Biochemist: The target is ureidoglycolate lyase from Hyphomicrobiales: MSEITVSKLTRQAFADFGDVIETDGAENFEINNGSTVRYHDLAKVETLGENASTLINIFRGDQKVFPLEIDMMERHPFGSQAFIPLQGRPFLVVVSKDVDGVPGKPQAFLAAGNQGVNYSANTWHHPLLALEPDSDFVVVDRGGDGDNLEEYFFDKAFIIKSSFVNE

The starting nanobody, numbered sequentially along its chain, is: QLQLVETGGGLVKPGGSLRLSCVVSGFIILISAMAWVRQAPGKELEWVSDIFPFFEEIYYADSVKGRFTISTDNAKNTLYLQMSSLKPEDTAVYYCARRYMGLPGSFDYWGQGTQVTVSS

In silico complex, binder last:
Amino acid sequence: MSEITVSKLTRQAFADFGDVIETDGAENFEINNGSTVRYHDLAKVETLGENASTLINIFRGDQKVFPLEIDMMERHPFGSQAFIPLQGRPFLVVVSKDVDGVPGKPQAFLAAGNQGVNYSANTWHHPLLALEPDSDFVVVDRGGDGDNLEEYFFDKAFIIKSSFVNE
Amino acid sequence: QLQLVETGGGLVKPGGSLRLSCVVSGFIILISAMAWVRQAPGKELEWVSDIFPFFEEIYYADSVKGRFTISTDNAKNTLYLQMSSLKPEDTAVYYCARRYMGLPGSFDYWGQGTQVTVSS
Repeated sequence: MSEITVSKLTRQAFADFGDVIETDGAENFEINNGSTVRYHDLAKVETLGENASTLINIFRGDQKVFPLEIDMMERHPFGSQAFIPLQGRPFLVVVSKDVDGVPGKPQAFLAAGNQGVNYSANTWHHPLLALEPDSDFVVVDRGGDGDNLEEYFFDKAFIIKSSFVNE
Repeated sequence: QLQLVETGGGLVKPGGSLRLSCVVSGFIILISAMAWVRQAPGKELEWVSDIFPFFEEIYYADSVKGRFTISTDNAKNTLYLQMSSLKPEDTAVYYCARRYMGLPGSFDYWGQGTQVTVSS
């Protein structure tokens, strides 16, 4: 059973998969006569296909514990999907590059509780992996016509252990 | 219910050593940014040290650098502070805390504290 190491989530490491939603390193400027700082353009929302609209949802994730088995990936061909933590809690982000229509070996990132992610449309990712009980996320995604879910199940699962890992 | 419980405080002579422990339940310290913070009598809270165990990121206040060592036993979900070369000015209540990542400089969970007294 193949092991996956976990890395720190950064915009550079995540660039092939989408956006990291965080204030650190973001373009920002004052608005409202100096009473507000806007952290600008953190993610690009994609809403594609017929009768499509952008939805705002809350997902409440159950706690996952190590070791984790990663036995599948999913993607949404017609829309991006953002996950923004509401409670300052860490979570795991697991993504894969596309290899001839199927996901390659997964890459895992630990998102600190001040980081969200936005998966670009059609990006292989694992469903939400919350690491604390009742972790709430604002989720911005697509509603509309068309088949917006693809799943792929690996022949053998990958495993993420709680061992310390270096980047 | 989240719980952080400090132990290991006590009376020690100048130059001595103590090890503080903080047993955590309700969240996983491996994936959390943890800290030690202290409060001397009549003084404001003073940050001592941070650890983010998953990435082995460790930071110390200048006042303790070289004398204190922060560490974790992730299997026991326990945070430690090894204190050596103790000085009277290290006398304080020592708290373990978890950083709130949604707001810089803030902590969302605190232990009850353990008293460290450095005197002859």

Structural biologist: Every structure and binding effect here is predicted rather than measured.

Biochemist: For the F54V variant, in the binder's CDR2, how does binding change?

Structural biologist: Predicted binding stays about level, so the start remains our working design. Phenylalanine rests on target V6 and L110; valine, in a shifted pose, meets V6 and F164. New contacts, including binder L30 and I31 against target F66, may offset the lost ring.

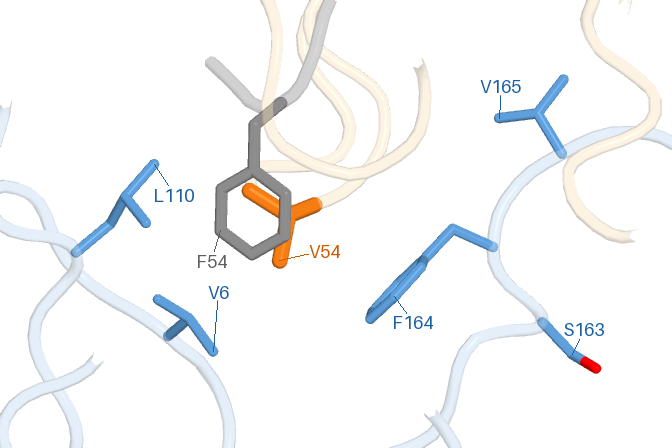
F54V near target V6, L110 and F164, with the old side chain gray, the new orange and target residues blue. The close-ups each come from a single predicted structure, whose polar contacts are dashed; the discussion ignores those that don't recur across predictions.

Biochemist: Would P53A/F54I/F55I/M101S, across CDR2 and CDR3, strengthen the grip?

Structural biologist: No, the predicted grip is far weaker, with no reliable pose. The phenylalanines cover target V6, K8 and L110, and methionine meets G113 and N114. Smaller replacements may lose that packing, but no single swap can be blamed.

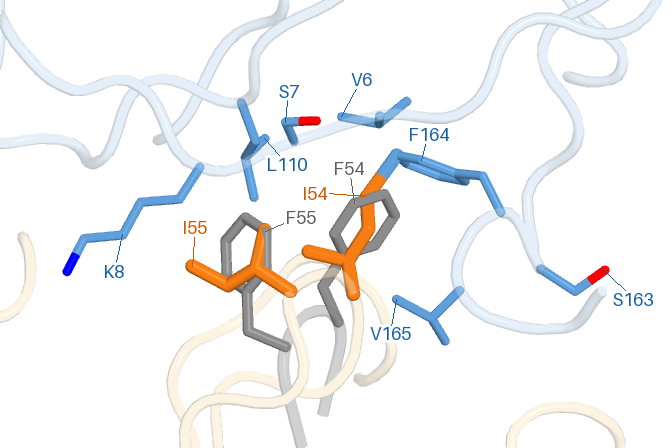
F54I and F55I near target V6, K8 and L110.

Biochemist: Which way does binding move with I31L, in CDR1?

Structural biologist: Downward, in the prediction. Isoleucine nestles against target P90, L110 and L131, while the leucine variant cannot be placed confidently. The two match in size and greasiness, so branching probably matters.

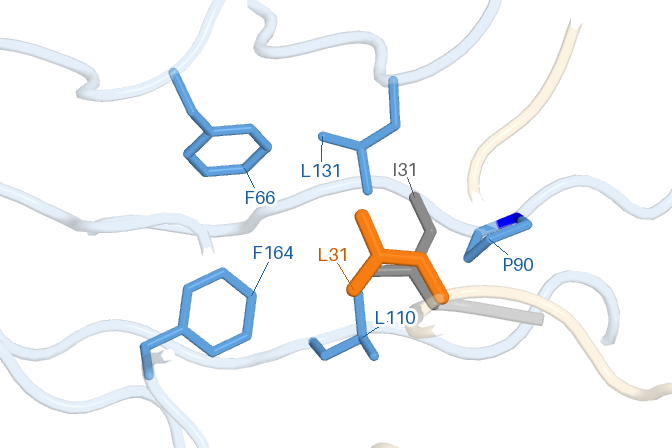
I31L near target P90, L110 and L131.

Biochemist: For L30Y, next door, what happens to binding?

Structural biologist: It is predicted to improve, and this becomes the working design. Leucine only grazes target S162, whereas tyrosine lies against F164 and V165, plausible partners for a ring. The pose shifts, bringing binder F27 onto target E132 but breaking binder E57's salt bridge to target K8.

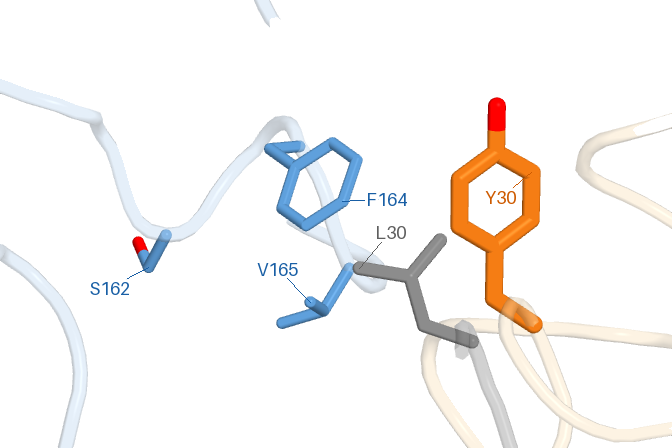
L30Y near target S162, F164 and V165.

Biochemist: Would F27N, in CDR1, tighten the hold?

Structural biologist: No, the modelled hold weakens. The ring leans on target E132, while asparagine finds no steady partner. Binder I31 also loses target P90, suggesting the ring helps seat the loop.

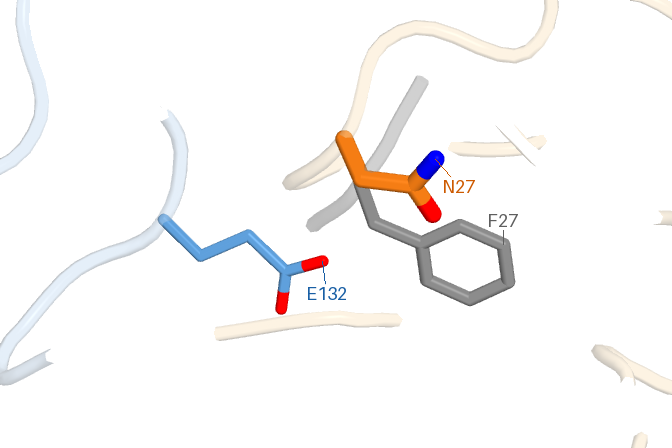
F27N near target E132.

Biochemist: Where does R98H, in CDR3, take binding?

Structural biologist: Downward, as computed. Arginine forms a salt bridge with target E132, despite the target's positive R89 nearby. Histidine touches and hydrogen-bonds to E132, but being mostly neutral, it probably cannot replace the charge pairing.

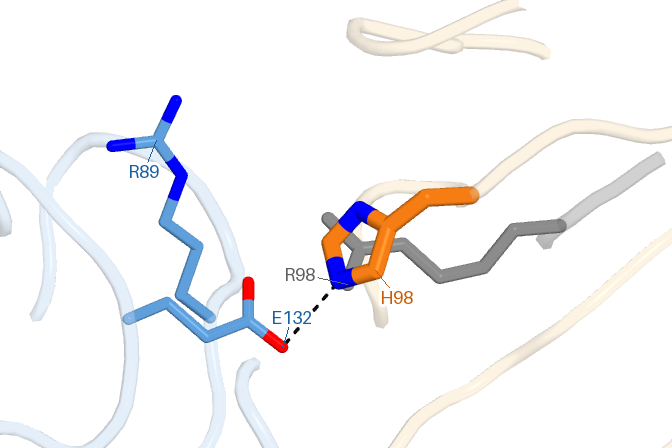
R98H near target R89 and E132.

Biochemist: For Y30F/F55T/R98T/D108N, spanning all three loops, how does binding respond?

Structural biologist: Predicted binding deteriorates sharply, leaving no trustworthy pose. Threonine cannot reproduce arginine's salt bridge to target E132, and packing against target K8, F164 and V165 may suffer too. These effects cannot be separated.

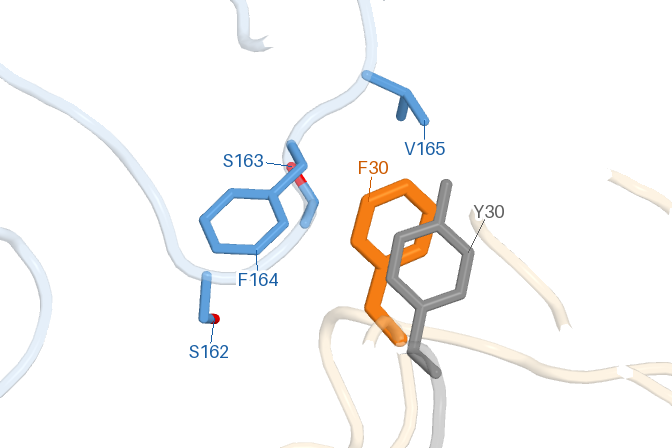
Y30F near target F164 and V165.

Biochemist: Would I31W/F54D/F55D/M101H strengthen binding?

Structural biologist: No, expected binding is far weaker, and the placement uncertain. Binder I31 and F54 share target L110 and F164. Tryptophan may crowd that greasy patch, and aspartate would be costly to bury there, though neither is isolated here.

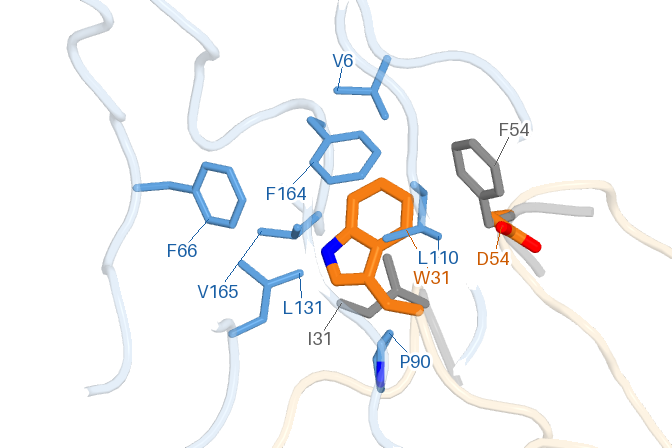
I31W and F54D overlaid on the earlier pose, near target V6, P90, L110 and F164.

Biochemist: Which direction does binding go with I31N alone?

Structural biologist: Steeply downward in the prediction, with no dependable pose. Isoleucine sits among target P90, L110, L131 and F164. Those nonpolar side chains presumably offer an amide nothing in return for shedding its water.

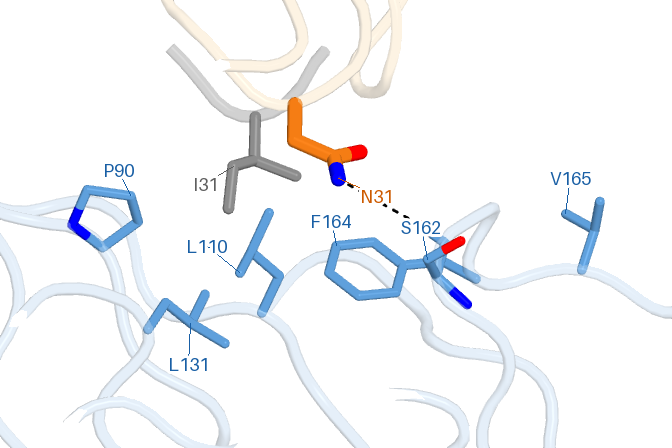
I31N near target P90, L110, L131 and F164.

Biochemist: For F54M, what is the change in binding?

Structural biologist: Computed binding declines. Methionine keeps target V6, L110 and F164 but gives up the ring's contacts with S7 and K8. Valine's neutral result comes from the starting design, where phenylalanine touches less, so the ring may matter more in this pose.

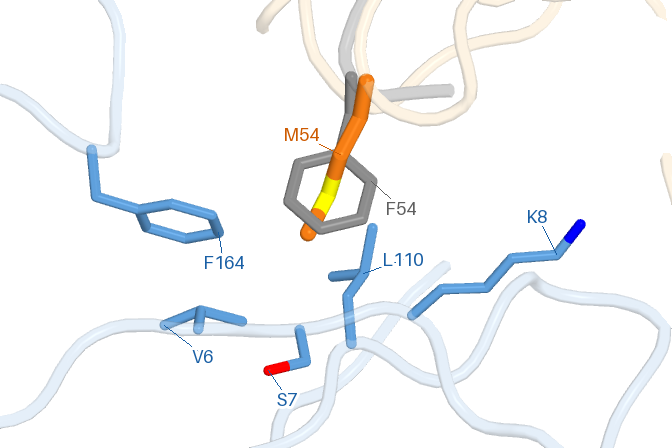
F54M near target V6, S7, K8, L110 and F164.

Biochemist: Would R98S give a firmer grip?

Structural biologist: No, the predicted grip is much weaker, and no convincing pose emerges. Short, neutral serine probably cannot reach target E132, which arginine pairs with and histidine at least hydrogen-bonds to.

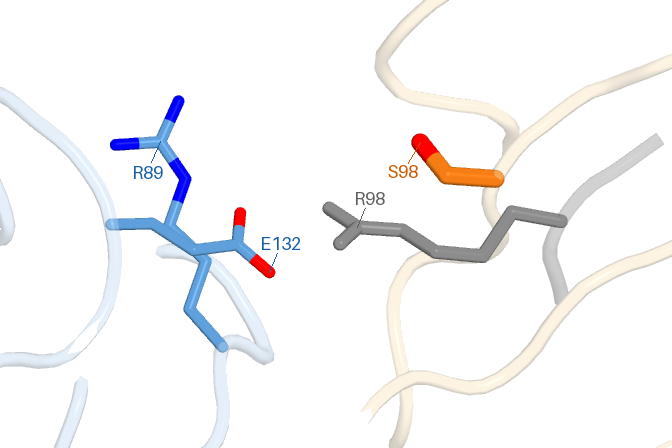
R98S near target R89 and E132.

Biochemist: Which way does Y30W move binding?

Structural biologist: Far downward, as modelled. Tryptophan keeps target F164 but loses V165, and binder I28 and N74 lose target V165 and N166, respectively. The bulkier ring may fit poorly against this end of the target chain.

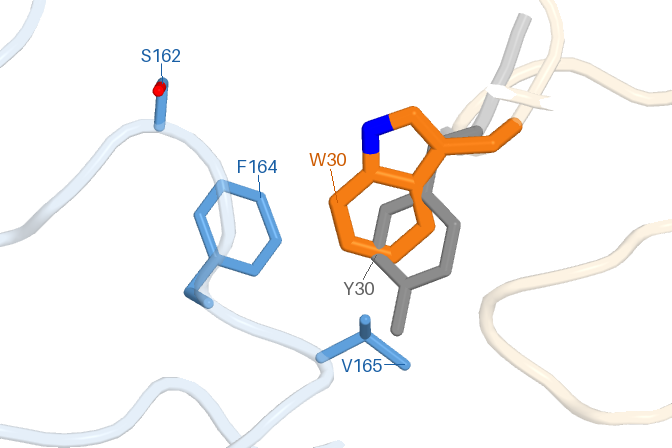
Y30W near target F164 and V165.

Biochemist: For G102L, in CDR3, how does binding change?

Structural biologist: Predicted binding improves greatly, so G102L joins L30Y in the working design. Glycine merely brushes target G88; leucine spreads over L86, Q87, G88 and N114. It seems to cover surface that glycine, lacking a side chain, leaves unused.

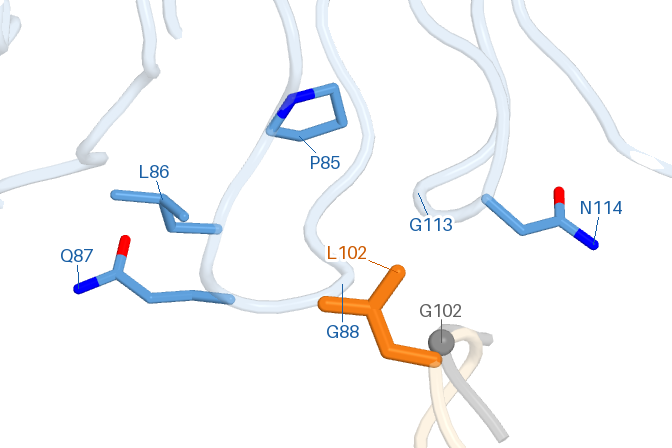
G102L near target L86, Q87, G88 and N114.

Biochemist: Would D108G, further along CDR3, strengthen the hold?

Structural biologist: No, the computed hold is far weaker. Aspartate hardly reaches target Q87, and glycine has no lasting contact, so their direct contacts don't explain the drop. Binder I28 loses target F66, perhaps reflecting a change in how the loops are supported.

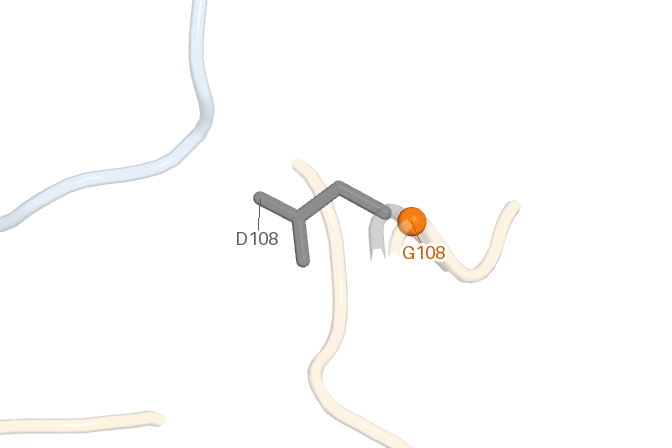
D108G, with the old binder overlaid on the new pose and no target residue close enough to draw.

Biochemist: Where does binding go with L102D?

Structural biologist: Sharply downward in the prediction, without a credible pose. Leucine lies along target L86 through G88 and against N114, where burying a charged carboxylate is probably expensive.

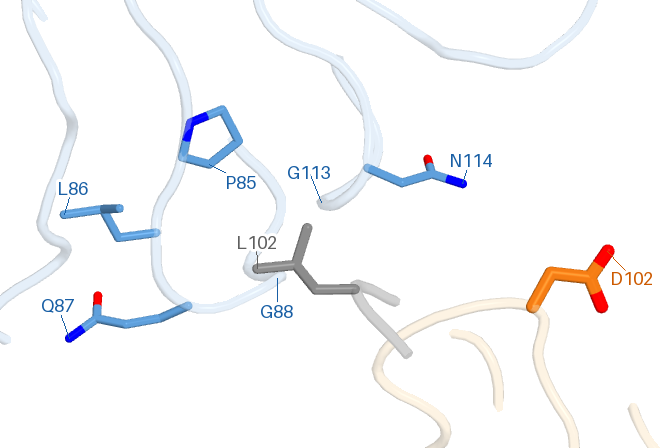
L102D overlaid on the earlier pose, near target L86, Q87, G88 and N114.

Biochemist: For I31T/F54Y/F55Y/Y100A, what happens to binding?

Structural biologist: It is expected to deteriorate badly, and the pose is unresolved. The swaps at binder 31 and 54 add hydroxyls where nonpolar side chains meet target L110 and F164, while alanine removes a ring from target Q87. Any of the four could contribute.

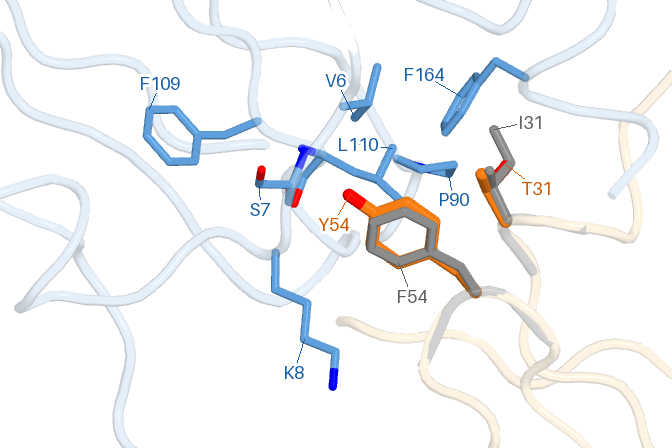
F54Y and I31T overlaid on the earlier pose, near target V6, P90, L110 and F164.

Biochemist: Would I29V/Y30L/F55L/Y100N strengthen the grip?

Structural biologist: Yes, predicted binding strengthens, and all four enter the working design. Binder L30 meets target S163 and F164, where tyrosine meets F164, V165 and E167. Binder L55 keeps target K8 but loses A112, binder N100 only skims target Q87 and G88, and position 29 has no steady contact either way. Contacts are mostly lost, so they don't explain the gain, and no one swap earns the credit.

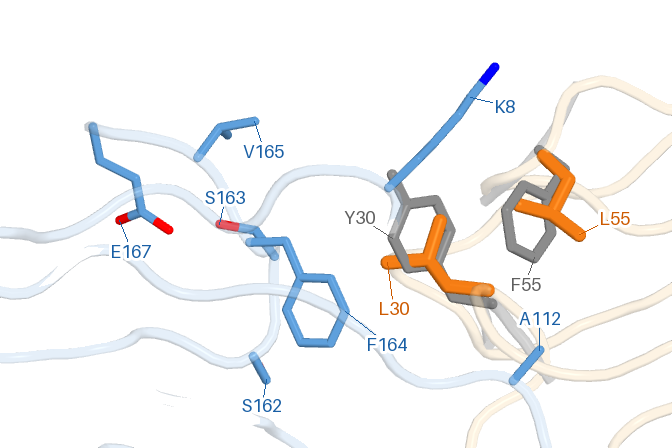
Y30L and F55L near target K8, A112, S163 and F164.

Biochemist: Which design is best overall?

Structural biologist: That one, predicted to bind far better than the start. It carries I29V/F55L/Y100N/G102L, with position 30 back at leucine: QLQLVETGGGLVKPGGSLRLSCVVSGFIVLISAMAWVRQAPGKELEWVSDIFPFLEEIYYADSVKGRFTISTDNAKNTLYLQMSSLKPEDTAVYYCARRNMLLPGSFDYWGQGTQVTVSS

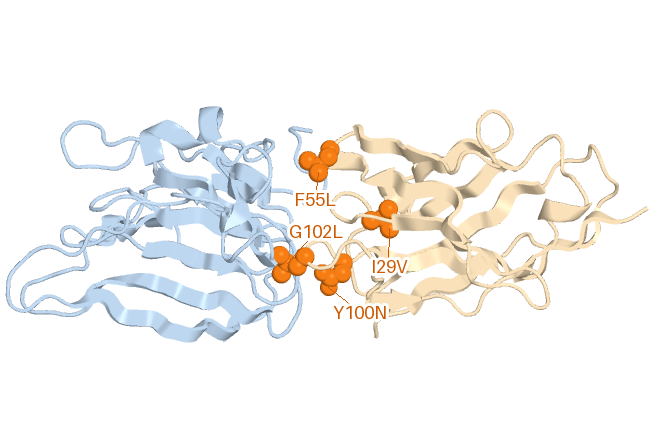
The final complex, with the target pale blue, the binder pale orange and side chains differing from the start as orange spheres.

Biochemist: What does this target want from a binder?

Structural biologist: The predictions favor well-fitted nonpolar side chains plus a salt bridge. Isoleucine at binder 31 and phenylalanine at 54 cover the target patch of V6, P90, L110 and F164. Leucine at binder 102 covers target L86 through G88, while binder M101 lies against target G113 and N114. Arginine at binder 98 pairs with target E132.

Binder position 30 takes tyrosine or leucine against target F164, depending on the accompanying swaps, and 55 and 100 need not be aromatic in the best combination. The predictions also favor keeping binder F27 and D108, despite little direct contact. They disfavor leucine or asparagine at 31, methionine at 54, tryptophan at 30, histidine or serine at 98, and aspartate at 102.